Scientist: The target is the large polyvalent protein-associated domain-containing protein from Sodaliphilus pleomorphus, or possibly one domain of it: MIPEWVKHTWLMLQRLIRDCDYYLGCGNRCAKHLWARDEEAQITEMRKLLAELPDEYKPEWLTSKKIDVYESKMLNLQPVVL

The starting binder is an antibody Fv: VH: EVQLVESGGGLIQPGGSLRLSCAASGFTFSSYEMSWVRQAPGKGLEWVSVISDRGNILYADSVKGRFTISRDNSKNTLYLQMSSLRAEDTAVYYCARELDFALDYWGQGTMVTVSS VL: DIQMTQSPFTLSASVGDRVTITCRASQSIFFFLNWYQQKPGKAPKLLIYAADSLQSGVPSRFSGSESGTDFTLTISSLQPEDFATYYCQQGFSSGWTFGQGTKVEIK

Structure prediction before any mutation:
Amino acid sequence: MIPEWVKHTWLMLQRLIRDCDYYLGCGNRCAKHLWARDEEAQITEMRKLLAELPDEYKPEWLTSKKIDVYESKMLNLQPVVL
Amino acid sequence: EVQLVESGGGLIQPGGSLRLSCAASGFTFSSYEMSWVRQAPGKGLEWVSVISDRGNILYADSVKGRFTISRDNSKNTLYLQMSSLRAEDTAVYYCARELDFALDYWGQGTMVTVSS
Amino acid sequence: DIQMTQSPFTLSASVGDRVTITCRASQSIFFFLNWYQQKPGKAPKLLIYAADSLQSGVPSRFSGSESGTDFTLTISSLQPEDFATYYCQQGFSSGWTFGQGTKVEIK
């Protein structure tokens, strides 16, 4: 049985993801649409919540690499060209 | 006690416009995401639109470009401006509060009939 | 769009019966599945959220479960007030979708 605090963490992560997707789409990159109202704070919260989850409860739909992709897109970071 | 009361429904001809309202009470309206869901007579539920506490708006493809959701937090009221109405828009329209990707409280609905 | 397919469409049962209703998602929605009850002439009422979490005030005879993309609502012992239509709804992807409904009728 999944602990209730884990379910609440998963629900919060999904809300953060949904806001990032809106920001990158219909929200026209305006930070007011993010839960944290700030791009860096949004990414920091996503990483914090993911790290608090034990390995057996990491969500299948969000990895640290996927958060790195959100960070790159939201902060306009360029991929390293080698 | 959470209460949601819809109004503004009625009979309208195709191509016409209506504005639905939903008066909210018993909770901090400005802190919640709010949705419209409709149900055609004898049919199932169809989500229509949502507006978040941050002003994030999404529409079902079936209404995009014709319906506009809005909210006035000073009046604790959710709105749905419907235009270019079609017969298939005939339904009971429910106002609902969102919590954790679920619709935890619903109004009683207002009937919109689009008929020649 | 994520399509939600409910079965059965209609179910006849007697008071005291164990009732199961299934809902299948067209793709993975993980645990983001909600169940609603709607009685004739009334608005829907949330029963189950997050696949298996019981909403406050809902009797413990209601339970939810999942296996992959298959979700089940179970009523362990049907009561007279449980004759209604039940809907599932996915909450994972933007643009929520409902199943077509399962009407539970008295036998």

Where does it sit?

Colleague: On a mostly helical surface that includes the target's K7, W10, L11, Q14, R18 and H33, with loop residues such as W35 and W61 alongside. Numbering is sequential along each chain. The structures and binding changes are all computed, not measured.

Scientist: What would you expect heavy-chain R54K to do to binding?

Colleague: Probably weaken it. In CDR-H2, arginine forms a salt bridge with the target's D19, hydrogen-bonds to the H33 backbone and lies against H33, L34, W35 and R37. Lysine keeps the charge but only the packing on H33 and W35, suggesting that arginine's broad, hydrogen-bonding tip matters.

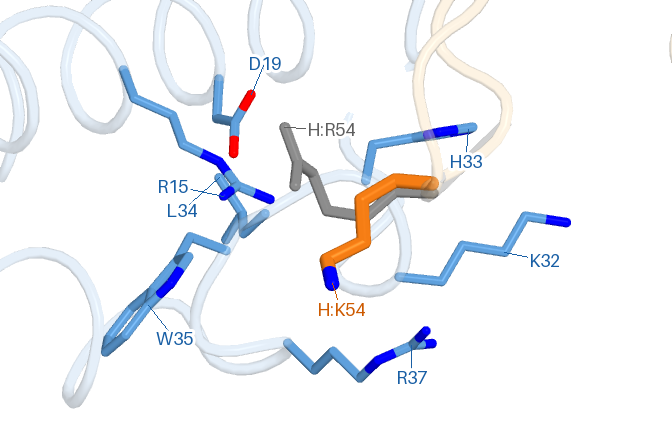
Heavy-chain R54K near the target's D19, H33 and W35, with the old side chain gray, the new one orange and target residues blue. Here and below, any dashes link polar atoms that lie close in one sampled model; some don't hold up in repeat predictions, and the text doesn't count them.

Scientist: Is heavy-chain G55L likely to make the binder stickier?

Colleague: No, likely unchanged. Glycine only grazes the target's Y22 and H33, and so does leucine, whose greasy side chain seems to find nothing to cover.

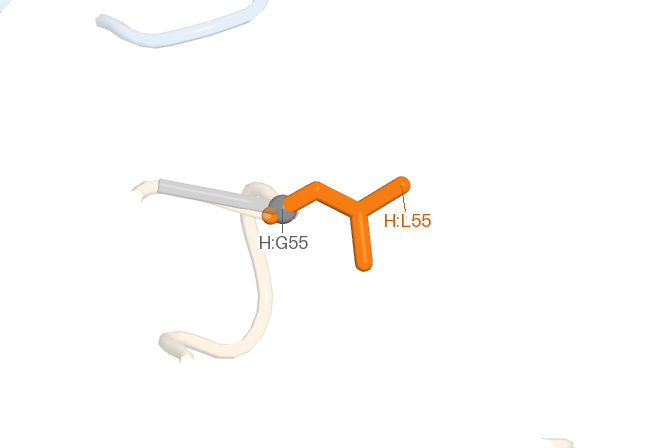
Heavy-chain G55L, with no target residue close enough to be drawn.

Scientist: Would a variant with heavy-chain E33Y and I57T plus light-chain F92Q and S94Y outcompete the working design?

Colleague: No, plausibly it would lose badly. Heavy-chain 33 gives up its salt bridge to the target's R18, and 57 its backbone hydrogen bond to Y22. Light-chain 92 stops packing against the target's Q14 and W61. The new light-chain tyrosine does reach the target's R18, apparently without compensating, but no single swap can be blamed.

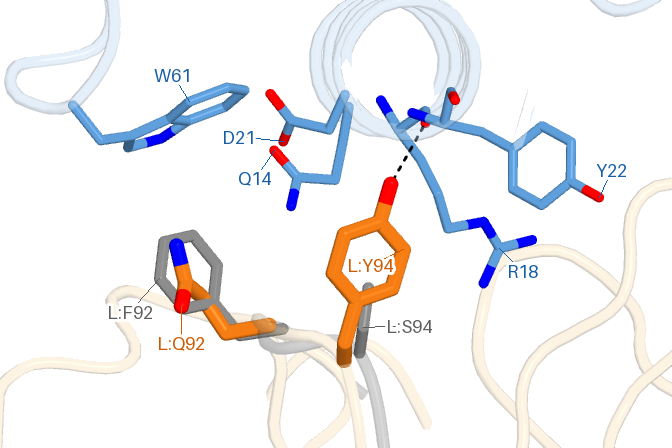
Light-chain F92Q and S94Y near the target's Q14, R18 and W61.

Scientist: What should light-chain F32T do to binding?

Colleague: Probably strengthen it, so this becomes the working design. The CDR-L1 phenylalanine rests against the target's L11, Q14 and W61, whereas threonine rests against W10. Light-chain F30 now also reaches the target's W10, light-chain F31 reaches I2, and the light-chain A50 backbone hydrogen-bonds to K7. Some contacts disappear, but I infer that the smaller side chain lets the loop settle more comfortably.

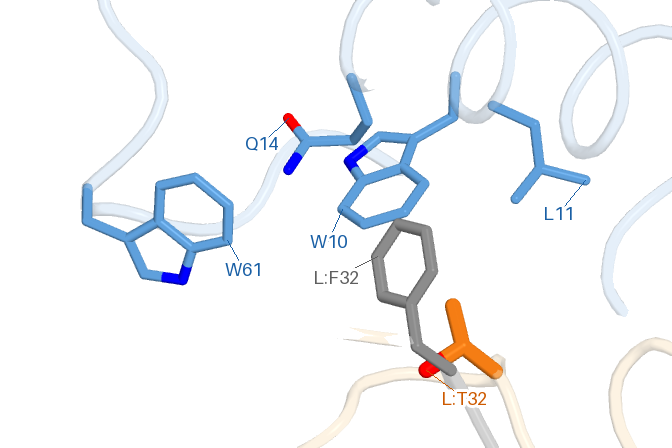
Light-chain F32T beside the target's W10, L11, Q14 and W61.

Scientist: Is heavy-chain F101M with light-chain T32S, F92R and S94E likely to make it stickier?

Colleague: No, likely less sticky. Methionine and serine keep their predecessors' partners. Light-chain R92, however, loses the packing against the target's W10 and brings positive charge near K66, while light-chain E94 sits near the target's negative D21. Repulsion may contribute, though this step cannot separate the causes.

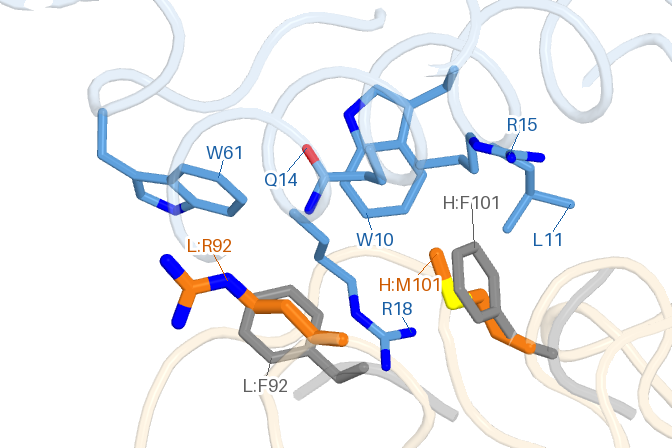
Heavy-chain F101M and light-chain F92R near the target's W10, L11, R18 and W61.

Scientist: Would heavy-chain E33G and F101L with light-chain F30M and S53A outcompete the working design?

Colleague: Plausibly not; they look evenly matched. Heavy-chain 33 loses its salt bridge, by now with the target's R15, and leucine at heavy-chain 101 touches only the target's L11. Light-chain 53 loses hydrogen bonds to the target's E4 and K7, while the methionine still covers W10 and P59. Either the lost contacts count for little or the swaps offset one another.

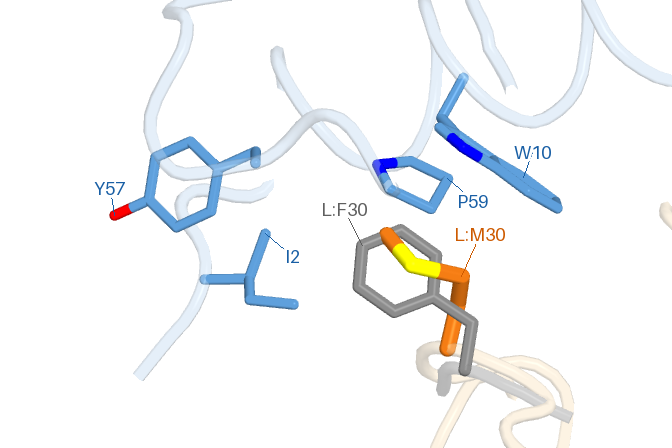
Light-chain F30M beside the target's I2, W10 and P59.

Scientist: What do you expect from light-chain F30S?

Colleague: Probably weaker binding. Phenylalanine lies against the target's I2, W10 and P59, whereas serine merely brushes W10 and W61. Neighbouring light-chain F31 also lets go of the target's I2. New hydrogen bonds appear elsewhere, yet this nonpolar patch seems to need a larger hydrophobic partner.

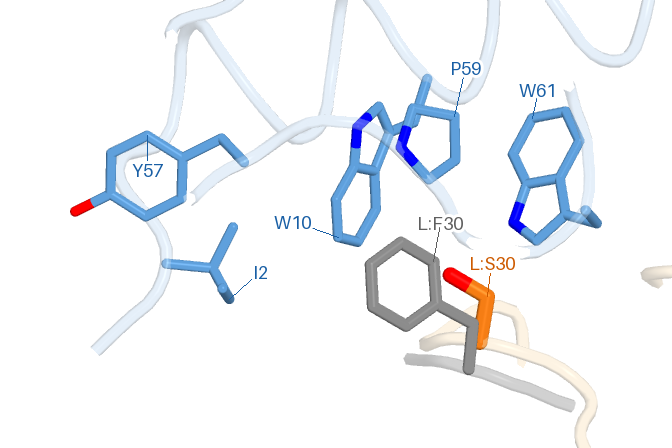
Light-chain F30S near the target's I2, W10, P59 and W61.

Scientist: Is heavy-chain D100T with light-chain F30L, Y49L and A50K likely to make it stickier?

Colleague: No, likely far less sticky. No reliable arrangement of the complex emerges, so the new contacts are unknown. In the working design, light-chain A50 nestles against the target's K7, where a long, positive lysine could crowd and repel. That is conjecture, since the swaps also alter residues touching the target's W10 and L11.

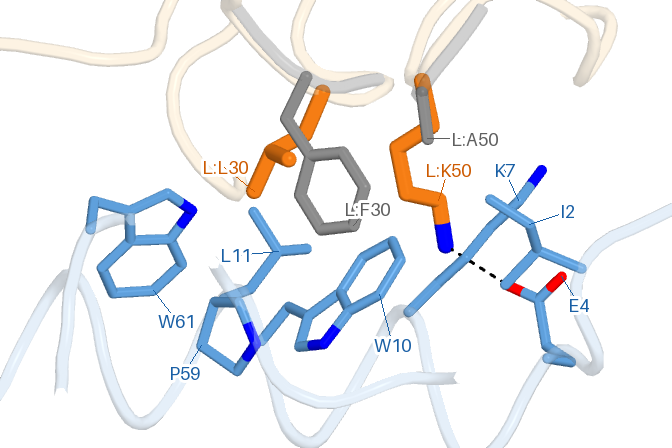
Light-chain F30L and A50K with the target's K7, W10 and L11.

Scientist: Would light-chain F30V, F31P, Y49K and D52E together outcompete the working design?

Colleague: No, plausibly they would lose by a wide margin, and the model cannot place this variant with confidence. Both CDR-L1 rings that cover the target's I2 and W10 are gone, and proline restricts the backbone. Light-chain D52, which pairs with the target's K7, changes too. Any of these could contribute.

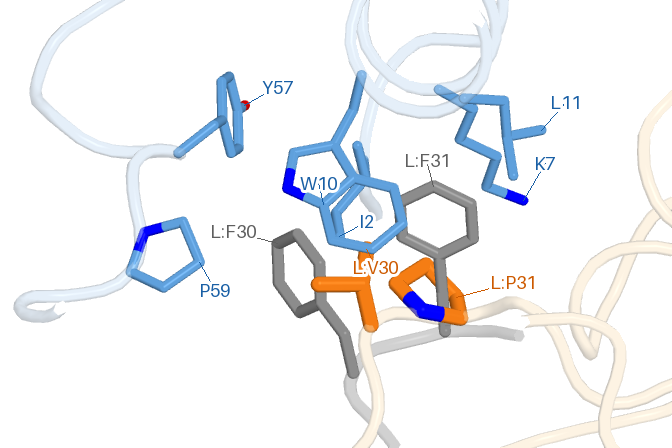
Light-chain F31P and F30V, laid onto the earlier design's pose, near the target's I2, K7 and W10.

Scientist: What would heavy-chain G55H, I57T and F101Q with light-chain S94E do to binding?

Colleague: Probably strengthen it, and all four carry forward into the working design. In CDR-H3, phenylalanine packs against the target's L11, Q14, R15 and R18, while glutamine keeps only L11. Heavy-chain 55 and 57 still just skim the target, and light-chain E94 has no lasting contact. Glutamine may suit those polar surroundings, but the contacts don't explain the gain. I57T and S94E also appear in earlier losing combinations, which shows how little a group reveals about its members.

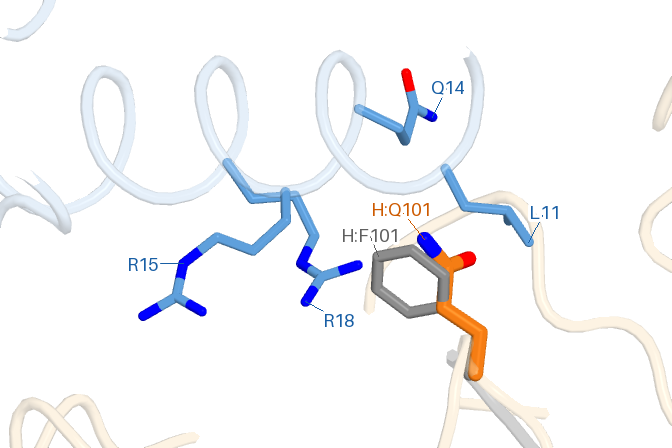
Heavy-chain F101Q among the target's L11, Q14, R15 and R18.

Scientist: Is heavy-chain Q101N likely to make it stickier?

Colleague: No, likely unchanged, so glutamine stays. The shorter amide trades packing against the target's L11 for hydrogen bonds to Q14 and R18. Exposed polar groups already bond with water, which may be why the exchange comes out even.

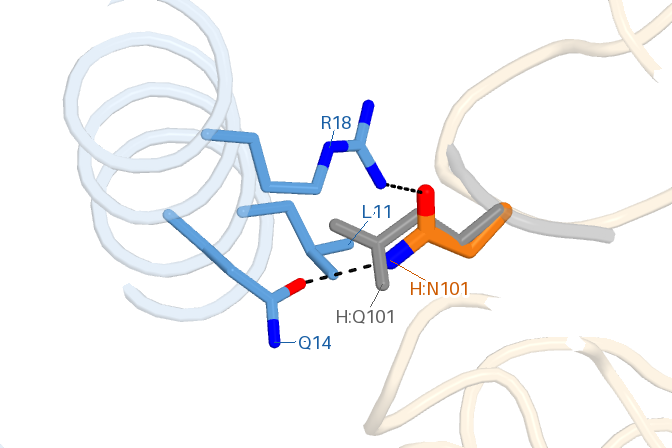
Heavy-chain Q101N beside the target's L11, Q14 and R18.

Scientist: Would heavy-chain T57L with light-chain F30I, F31D and S53T outcompete the working design?

Colleague: No, plausibly it would lose heavily. There is no trustworthy bound structure to inspect. Light-chain F31 ordinarily covers the target's I2, K7, W10 and L11, a largely nonpolar surface where burying aspartate should be costly. I suspect that swap, but it isn't isolated.

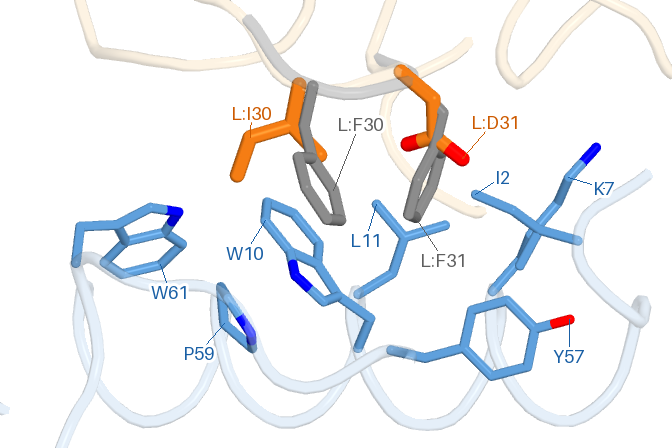
Light-chain F31D and F30I, laid onto the earlier design's pose, near the target's I2, W10 and L11.

Scientist: What do you expect from light-chain F31M?

Colleague: Probably much weaker binding. Methionine retains the target's W10 and L11 but misses I2 and K7. Light-chain T32 also comes off the target's W10, and light-chain A50 loses both its packing and its hydrogen bond with K7. Hydrophobicity alone seems insufficient: the broad, rigid ring may hold its neighbours in position too.

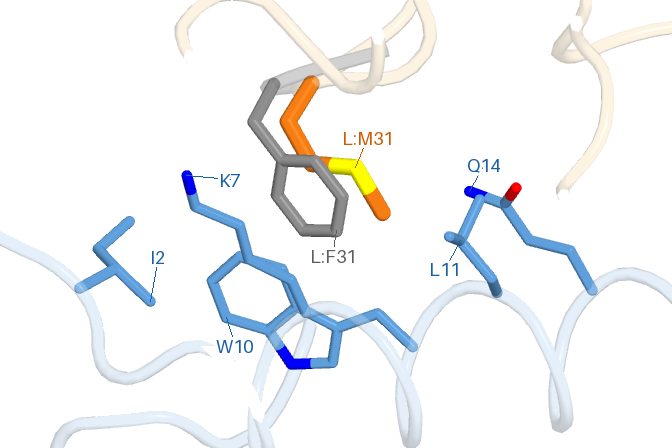
Light-chain F31M among the target's I2, K7, W10 and L11.

Scientist: Is light-chain S53T likely to make it stickier?

Colleague: No, likely about the same, and serine stays. In CDR-L2, serine hydrogen-bonds to the target's E4 and K7, while threonine keeps only E4. Elsewhere, heavy-chain Q101 gains a bond to the target's Q14. Together with the earlier alanine variant, this suggests a tolerant position.

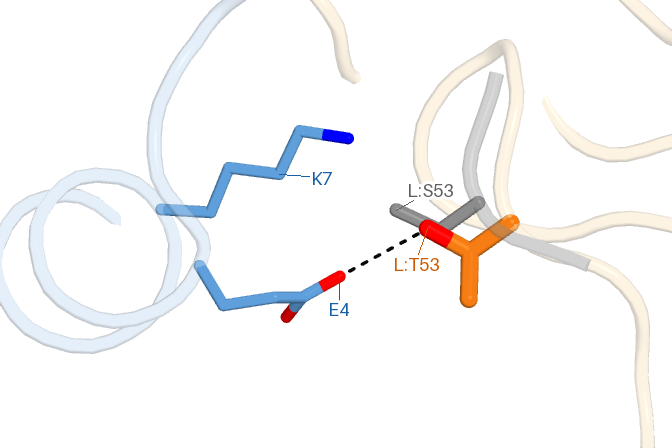
Light-chain S53T beside the target's E4 and K7.

Scientist: Would heavy-chain R54G outcompete the working design?

Colleague: No, plausibly it would fall far behind. Arginine now lies along the target's H33, L34, W35 and R37 and hydrogen-bonds to the L34 and W35 backbone. Glycine keeps only a backbone bond to H33, and heavy-chain D100 loses its bond to the target's H8. As with lysine, I infer that arginine's fit matters, enough to outweigh sitting near the target's positive R15 and R37.

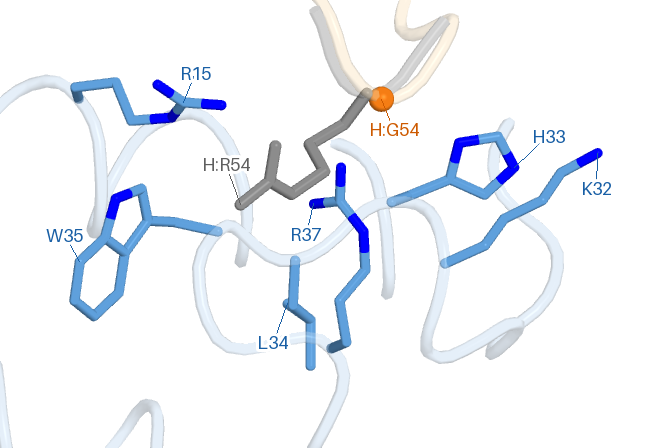
Heavy-chain R54G near the target's H33, L34, W35 and R37.

Scientist: What would light-chain F92Y do to binding?

Colleague: Probably nothing, so phenylalanine stays. Both CDR-L3 rings pack against the target's W10 and keep a backbone hydrogen bond to Q14. Tyrosine adds the target's W61, while heavy-chain D100 loses its bond to the target's H8. The extra hydroxyl seems tolerated without helping.

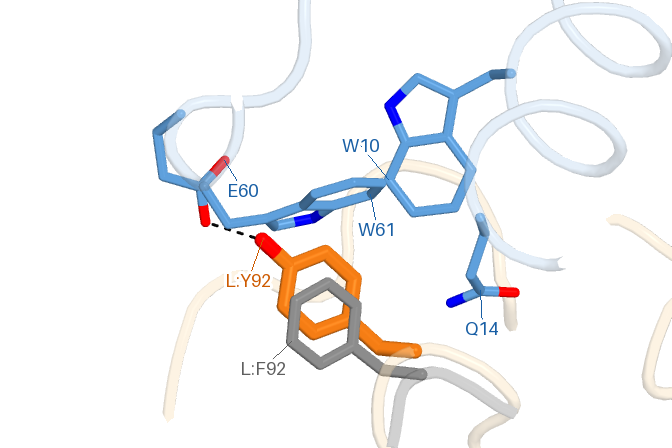
Light-chain F92Y near the target's W10, Q14 and W61.

Scientist: Which design comes out best overall?

Colleague: The one carrying heavy-chain G55H, I57T and F101Q with light-chain F32T and S94E. Its interface is modelled with confidence, and it is predicted to bind far better than the start: VH: EVQLVESGGGLIQPGGSLRLSCAASGFTFSSYEMSWVRQAPGKGLEWVSVISDRHNTLYADSVKGRFTISRDNSKNTLYLQMSSLRAEDTAVYYCARELDQALDYWGQGTMVTVSS VL: DIQMTQSPFTLSASVGDRVTITCRASQSIFFTLNWYQQKPGKAPKLLIYAADSLQSGVPSRFSGSESGTDFTLTISSLQPEDFATYYCQQGFSEGWTFGQGTKVEIK

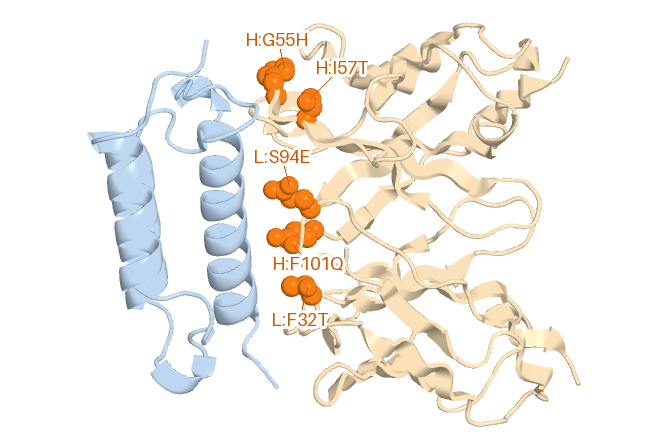
The whole final complex, with the target pale blue, the binder pale orange and side chains that differ from the start as orange spheres.

Scientist: So what does this target want from a binder?

Colleague: The predictions favor two anchors. One is phenylalanine at light-chain 31, covering the target's I2, K7, W10 and L11. Around it they favor a large hydrophobic residue at light-chain 30, the smaller threonine at 32 and, more tentatively, an aromatic ring at 92, all against the target's W10. The other anchor is arginine at heavy-chain 54, lying along the target's H33 to R37.

Polar contacts complete the modelled interface. Heavy-chain E33 and D53 pair with the target's R18 and R15, heavy-chain N56 bonds to the target's D19 and H33, and light-chain D52 pairs with the target's K7, though no step isolates their worth. Heavy-chain 101 accepts either amide, and heavy-chain 55 and light-chain 53 look forgiving.

The predictions argue against replacing either anchor, even with something chemically similar, against shrinking light-chain 30 to serine, and against the bulky phenylalanine at light-chain 32.